# Nanobody edits against an Acinetobacter DsrH-like protein

Target, the DsrH-like protein from Acinetobacter: MNRTLYLVQCCSSSTQNILAKLKQIYSDHDHVVFLGESVATLNQADLAPFSQRYCLETEQVLLNPDLVSTLTLLNYAQFADLVLQFERCISLK

Starting nanobody, numbered sequentially along the chain: QWQLVESGGGLVQAGGSLRLSCTASGFTISSFYMGWYRQTAGNEREWVAFISIFGITAYADSVKGRFTISRDNAKNTVYLQMNSLKPEDTAVYYCAARGSSEEDSGLYWGQGTPVTVSS

Backbone model:
Amino acid sequence: MNRTLYLVQCCSSSTQNILAKLKQIYSDHDHVVFLGESVATLNQADLAPFSQRYCLETEQVLLNPDLVSTLTLLNYAQFADLVLQFERCISLK
Amino acid sequence: QWQLVESGGGLVQAGGSLRLSCTASGFTISSFYMGWYRQTAGNEREWVAFISIFGITAYADSVKGRFTISRDNAKNTVYLQMNSLKPEDTAVYYCAARGSSEEDSGLYWGQGTPVTVSS
């Protein structure tokens, strides 16, 4: 079964709506990368449904410090590999 | 049918410049993540450059400061400007496109364009 990489980049006011949609379609083998403003609004409850979750190293400053150990930080090379070689990708904006 | 076609490769002296183009047909690149890879004989493809649908660009350490990726959505084309070329840059360069919509999440590769940098 093919795995999906979800790419969440939305404004802070839309993040909760996007997370609600993602919860409906996310399966345990899927991966999610949080990008941009969506990173700044996350809390532990927001992340709990998503077992394979990522944030960019360059955007770590936006992330609640308590969450840093709970997700995987990507450099740009790792991010490019996920996006360009993952089996299926969906952007949620 | 989708297609990516690379062009602009060739022979160039060390220190010179080339601009590679990758033009898509069958899909619009504006909603695609685009990348460049390169490959020498007997080795795996090496990632070179990446441009996201959000404007994030990224480069391998070996080309940072020398190569620039850009896109022109109106021409459905992504470019790789390669400056200060070194013999180590000799490779076949491949364009890659990753769809990220529910309608198209596919990964597409071009056929490659050879680049030779002579010392």
């Amino acid at each position: 079964m093919n795995r999906t990489l979800y790419l969440v980049q939305c404004c802070s006011s839309s993040t909760q709506n996007i997370l609600a949609k993602l919860k409906q379609i996310y399966s345990d083998h899927d991966h999610v990368v949080f990008l941009g403003e969506s990173v700044a609004t996350l809390n532990q409850a927001d992340l709990a449904p998503f077992s394979q979750r990522y944030c960019l190293e360059t955007e770590q400053v936006l992330l609640n410090p308590d969450l840093v150990s709970t997700l995987t930080l990507l450099n740009y090379a790792q991010f490019a590999d996920l996006v360009l070689q993952f089996e299926r990708c969906i952007s949620l904006k | 049918q989708w297609q990516l076609v690379e062009s602009g490769g060739g022979l160039v002296q060390a220190g010179g410049s080339l601009r590679l183009s990758c033009t898509a047909s069958g899909f619009t690149i504006s909603s695609f993540y685009m990348g460049w890879y390169r490959q020498t004989a007997g080795n795996e493809r090496e990632w070179v450059a990446f441009i996201s649908i959000f404007g994030i660009t990224a480069y391998a350490d070996s080309v940072k400061g020398r190569f620039t990726i850009s896109r022109d959505n109106a021409k459905n084309t992504v470019y790789l400007q390669m400056n200060s070329l070194k013999p180590e840059d000799t490779a076949v360069y491949y364009c890659a496109a990753r769809g990220s919509s529910e309608e198209d999440s596919g990964l597409y590769w071009g056929q490659g364009t050879p680049v030779t940098v002579s010392s």

All structures and binding effects described here were computed, not measured.

## The helical face and the CDR3 strand contact

Trial 1, F50Y+S101D+S105I, ranked worse than the starting nanobody, which served as the baseline. Binder F50 had rested against target F79, A80, V83 and L84, a nonpolar helical patch that may be a poor place for a tyrosine hydroxyl. In CDR3, S105 had contacted target R88 and C89, while S101 only grazed the surface. The variant could not be placed reliably, so its own contacts were unknown.

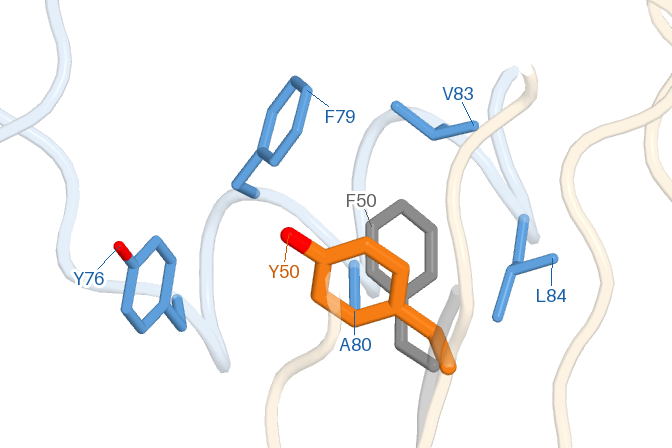
F50Y overlaid on the baseline pose, with the old side chain gray, the new one orange, and target residues including F79, V83 and L84 blue. Each close-up shows one of several predicted models, with close polar atoms joined by dashes; the text counts only contacts that most of the models share.

In trial 2, Y33P+S100R was expected to hurt. Binder Y33 had covered target L7 and V83, and binder S100 had paired with the target strand through a backbone hydrogen bond to S91. No dependable complex emerged. Proline may have distorted CDR1, or arginine crowded the strand.

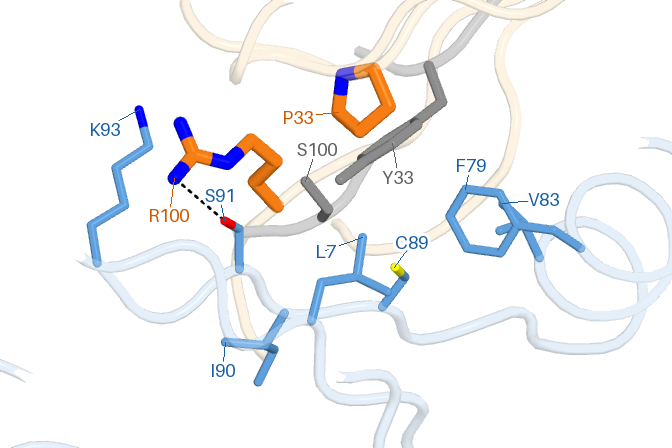
Y33P and S100R beside target L7, V83, C89 and S91.

Trial 3, Y33T+I56Y+S105W, gave a poorer predicted binder with no clear placement. It removed the ring lying on target L7 and V83, and added bulk where binder I56 had met target Y76 and binder S105 had met target R88 and C89.

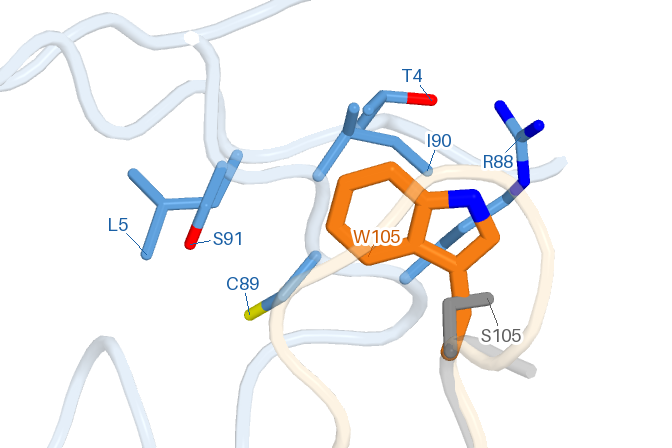
S105W overlaid on the baseline pose near target R88, C89 and I90.

The predicted effect of trial 4, R98K+S100G+E102D, was negative. Binder R98 had hydrogen-bonded to the backbone of target V83 and F86, a bridge that lysine, lacking arginine's broad guanidinium group, might not span. Glycine removed the serine hydroxyl beside target S91, and aspartate shortened the side chain reaching target I90. The resulting pose was uncertain.

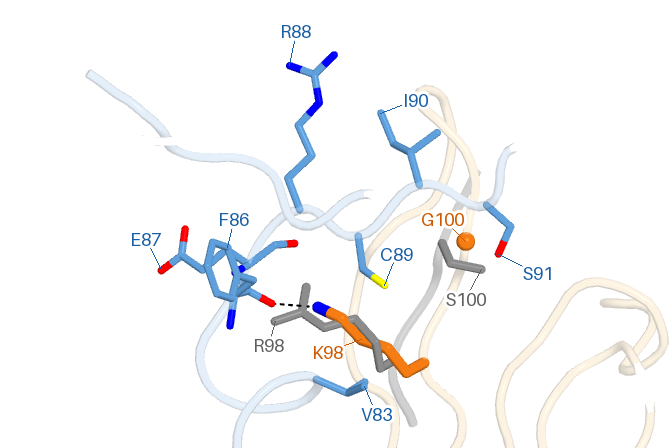
R98K and S100G beside target V83, F86 and S91.

Trial 5, A96Y+S100N+S105Y, ranked worse. All three edits enlarged small residues: binder A96 had only brushed target L84, and the two serines had lain along target R88 to S91. Crowding was plausible, but there was no trustworthy pose to confirm it.

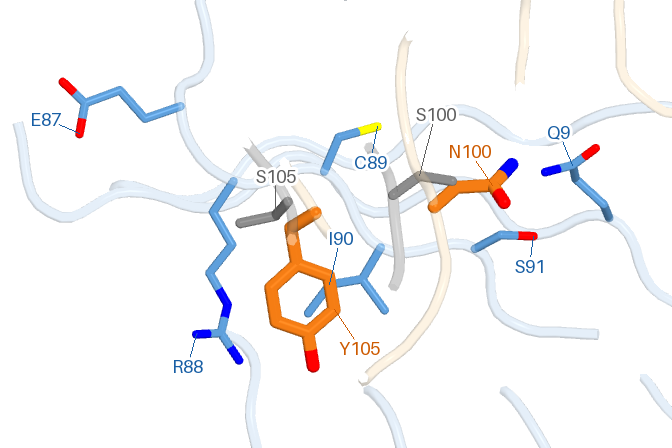
S100N and S105Y along target R88, C89, I90 and S91.

F50A+I56L+S105R, in trial 6, was expected to hurt and left the binding mode unresolved. Alanine removed the ring on the target's helical patch, leucine reshaped the side chain facing target Y76, and arginine put a possibly repulsive positive charge near target R88.

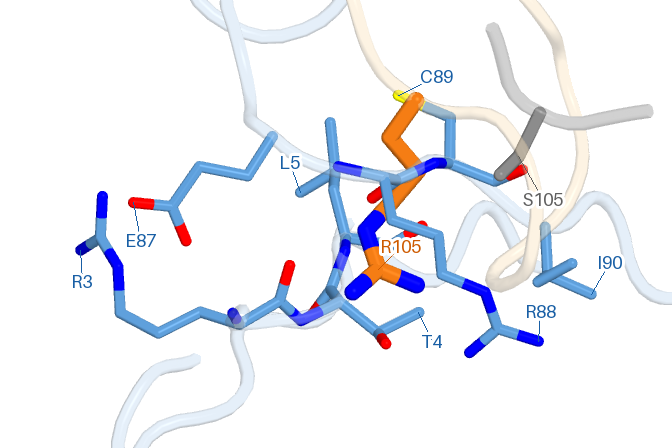
S105R overlaid on the baseline pose near target E87, R88 and C89.

## The hydrophobic rim and the end of the helix

Trial 7, Y33W+I53T+L107H, produced a poorer predicted binder without a settled pose. Tryptophan may have been too large for the site beside target L7 and V83, and histidine replaced a nonpolar partner of target L84. Binder I53 had made only glancing contact with target S91 and K93.

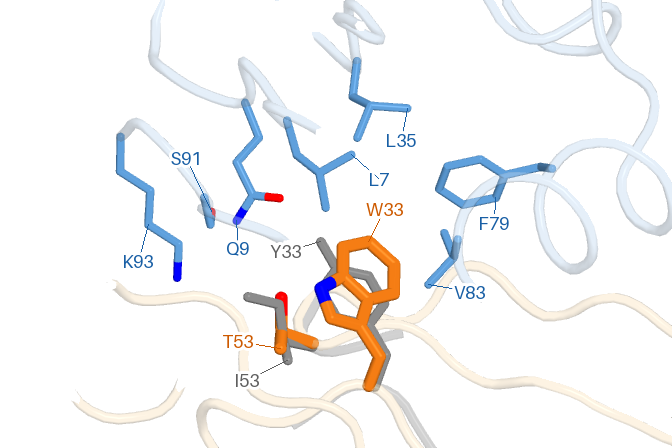
Y33W and I53T near target L7, V83, S91 and K93.

For trial 8, A58F+E102Y+L107N, the predicted effect was negative. Rings replaced the binder residues touching target Y76 and I90, and a polar amide replaced the leucine against target L84. With no reliable structure, excess bulk could not be told apart from lost hydrophobic contact.

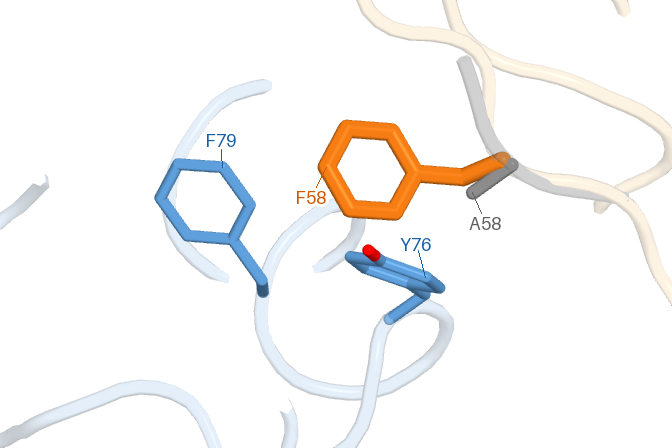
A58F overlaid on the baseline pose beside target Y76 and F79.

Trial 9, Y33W+F54I+S105Q, ranked worse and could not be positioned with confidence. Binder F54 had spread across target Q9, L35 and K93, which isoleucine would probably cover less fully, while glutamine lengthened the side chain near target R88. Y33W had now appeared in two losing variants, though never alone.

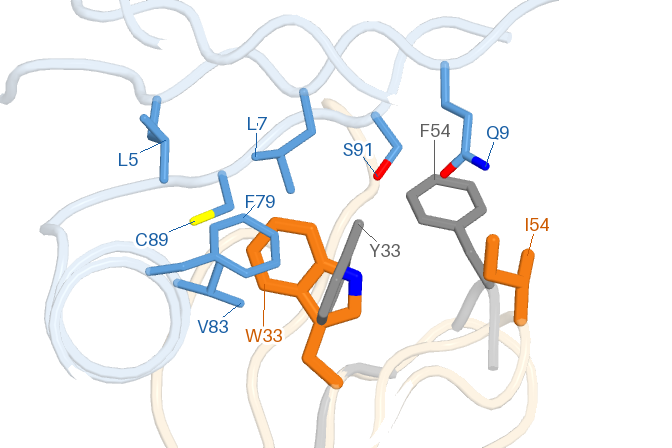
Y33W and F54I overlaid on the baseline pose near target L7, Q9 and V83.

In trial 10, F54I+R98F+S100L was expected to hurt. Besides shrinking binder F54, it put nonpolar side chains where the binder had hydrogen-bonded to target V83, F86 and S91. No firm pose was found, but phenylalanine could not have supplied arginine's hydrogen-bond donors.

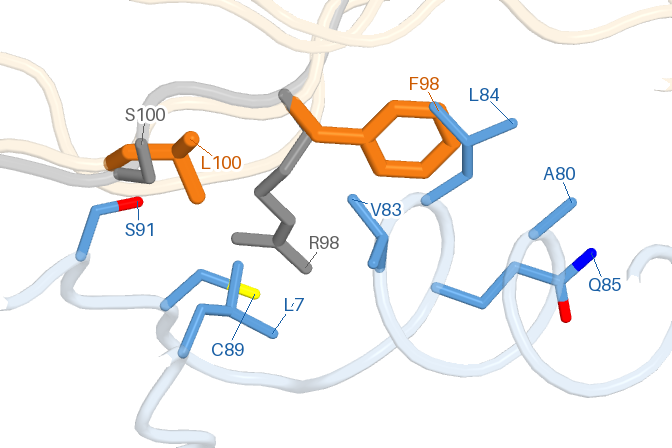
R98F and S100L overlaid on the baseline pose near target V83, C89 and S91.

Trial 11, M34D+R98N+E102D, was a poorer predicted binder, again of uncertain placement. Asparagine was probably too short to reach the target backbone as binder R98 had, and aspartate offered less reach toward target I90. Binder M34 had scarcely met target L84, but this position usually points into the nanobody core, where a charge could disturb folding.

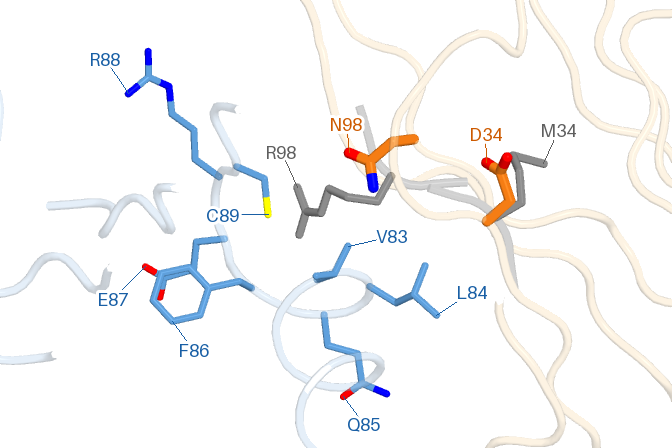
M34D and R98N overlaid on the baseline pose near target V83, L84 and F86.

## CDR1 and CDR2 around target F79 and V83

Trial 12, F54W+T57I, ranked better and became the baseline. Binder W54 kept the contacts with target Q9 and L35 and exchanged target K93 for F79, so the larger ring may have found a more hydrophobic seat. Binder I57, like the threonine before it, only skimmed target Y76. That made F54W the likelier contributor, though it was not tested alone. The gain came despite losing the hydrogen bond from binder Y37 to target Q85, and the packing of binder R98 and S100 against target L84 and I90, respectively.

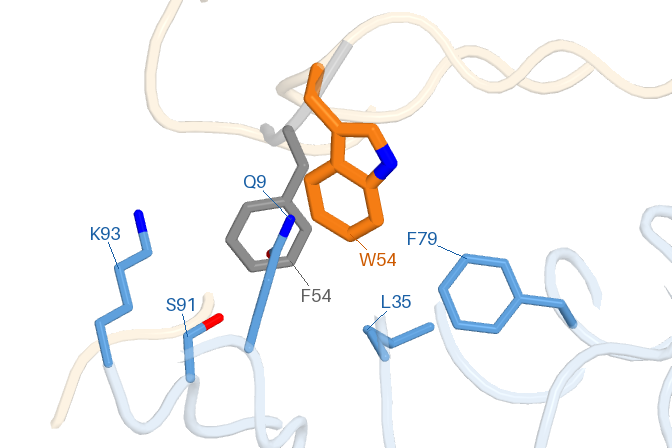
F54W among target Q9, L35, F79 and K93.

The predicted effect of trial 13, Y33D+F50R+S105K, was strongly negative, and no credible pose remained. Charges replaced two binder rings flanking target V83, where burying them would probably be costly. The lysine may also have been repelled by target R88.

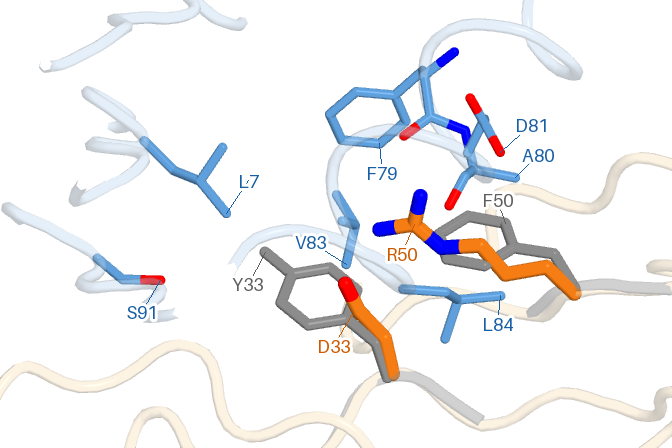
Y33D and F50R overlaid on the baseline pose near target L7, F79, V83 and L84.

Trial 14, F32Y+Y33H+S100D, gave a far better predicted binder, and all three edits were carried forward. Binder H33 still touched target V83 but no longer L7. Binder D100 kept the backbone pairing with target S91 and the contact with C89, while packing against S91 replaced serine's additional hydrogen bond. Binder position 32 had no consistent target contact before or after, and binder I56 newly reached target F79. These modest shifts did not explain so large a gain.

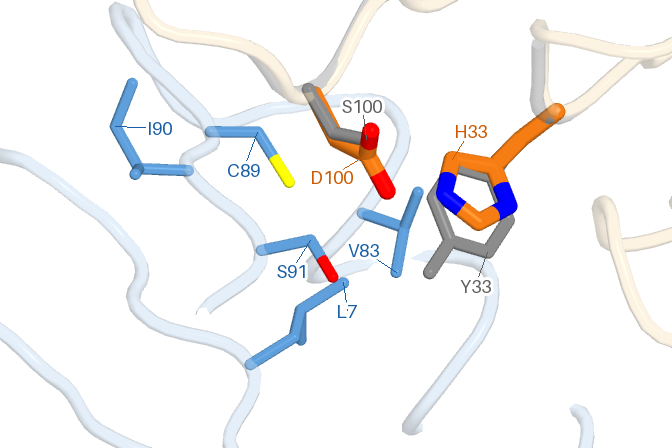
Y33H and S100D beside target L7, V83, C89 and S91.

## CDR3 along target L84 to S91, and the neighboring CDR2

In trial 15, S105N+L107R ranked worse than the new baseline. Binder N105 stayed against target R88 and formed a backbone hydrogen bond with C89. Binder R107 traded packing against target L84 for hydrogen bonds to the backbone of L84 and Q85. Binder W54 also reached target L7, and binder R98 bonded to the backbone of target E87. The added bonds may not have repaid the cost of stripping water from polar groups and losing the leucine contact.

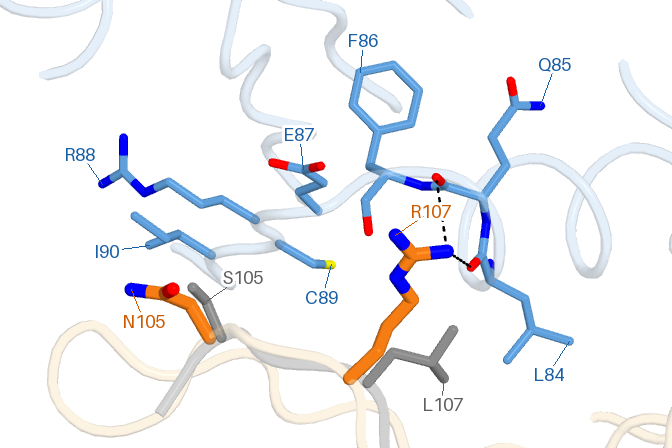
S105N and L107R near target L84, Q85, R88 and C89.

Trial 16, R98D+G99W+L107W, was expected to hurt greatly and yielded no reliable complex. Aspartate could not donate the hydrogen bonds that binder R98 had made to target V83 and F86. The tryptophans may also have crowded target C89, which binder G99 had only brushed, and target L84.

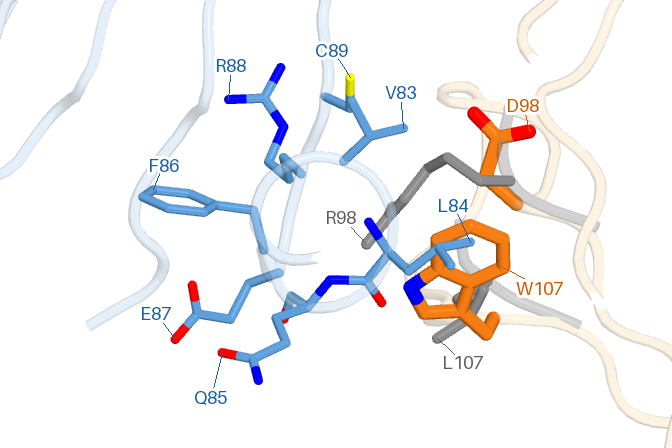
R98D and L107W overlaid on the baseline pose near target V83, L84 and F86.

Trial 17, W54F+I57T+D100S, restored three starting residues, and its predicted effect was negative. Binder F54 touched target L7 instead of F79, while binder T57 remained marginal. Binder S100 kept its backbone bond to target S91 but did not pack against C89 or S91. Target L84 lost its contact with binder L107 and gained a backbone bond from binder R98. This supported keeping W54, I57 and D100 as a group, without separating their contributions.

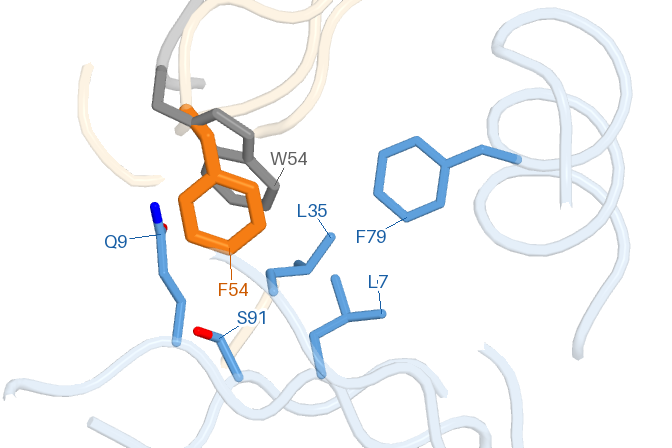
W54F beside target L7, Q9, L35 and F79.

I57G+R98T+S105R, in trial 18, ranked far worse and had no well-defined pose. Threonine lacked arginine's reach to the backbone of target V83 and F86, and a positive charge again faced target R88. Glycine may have loosened CDR2, although binder I57 had hardly contacted the target.

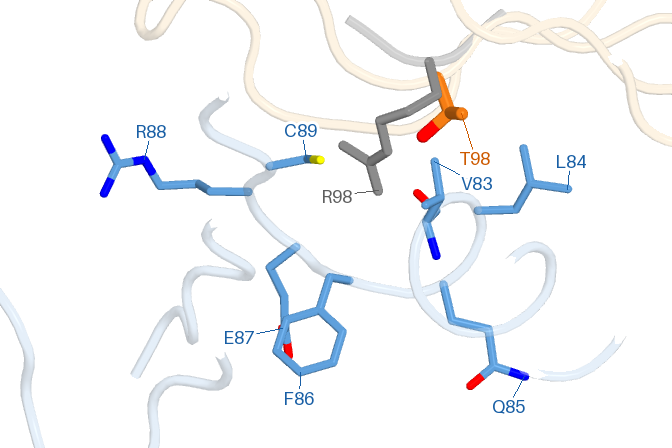
R98T overlaid on the baseline pose near target V83, F86 and C89.

Trial 19, S52A+S105D+L107M, was expected to help greatly and became the baseline. Binder D105 formed a salt bridge with target R88 and touched I90 in place of C89. Binder M107 preserved the nonpolar contact with target L84, while binder position 52 had no steady contact in either form. In the framework, Y37 gained a hydrogen bond to the backbone of target L84, and W47 bonded to target D81 and packed against L84. Charge pairing offered a plausible explanation, but the three edits were not separated.

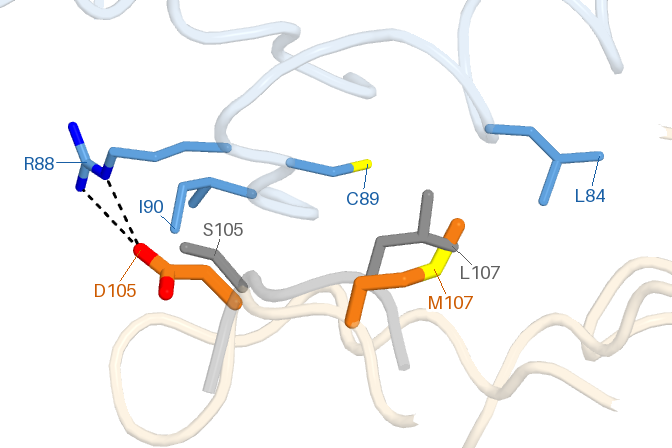
S105D and L107M beside target L84, R88, C89 and I90.

## The whole interface

The best design came from trial 19 and carried F32Y+Y33H+S52A+F54W+T57I+S100D+S105D+L107M. It ranked far better than the start, and its interface was predicted with confidence.

Final nanobody: QWQLVESGGGLVQAGGSLRLSCTASGFTISSYHMGWYRQTAGNEREWVAFIAIWGIIAYADSVKGRFTISRDNAKNTVYLQMNSLKPEDTAVYYCAARGDSEEDDGMYWGQGTPVTVSS

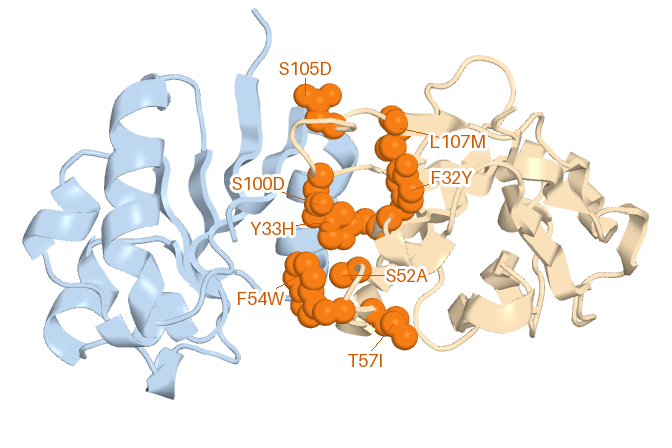
The final complex, with the target pale blue, the binder pale orange, and side chains that differ from the start as orange spheres.

The predictions favored largely hydrophobic cover for the target's helical face. Binder W47 and F50 lay over target A80 and L84, with binder Y37 and M107 also meeting L84. Binder H33 supplied a compact ring at target V83, and binder I56 and A58 met target Y76. A large aromatic at binder position 54 spanned target Q9, L35 and F79.

From the end of the helix along the strand, they favored specific polar partners: arginine at binder position 98 for the backbone of target V83 and F86, aspartate at 100 with its backbone paired to target S91, and aspartate at 105 opposite target R88. Binder E102 remained against target I90.

They disfavored every variant that replaced binder F50 or R98, put a positive or bulky side chain at 105, or made 107 polar. Extra hydrogen bonds did not guarantee a better rank. Because every trial combined edits, these preferences were inferred from patterns across variants rather than isolated one residue at a time.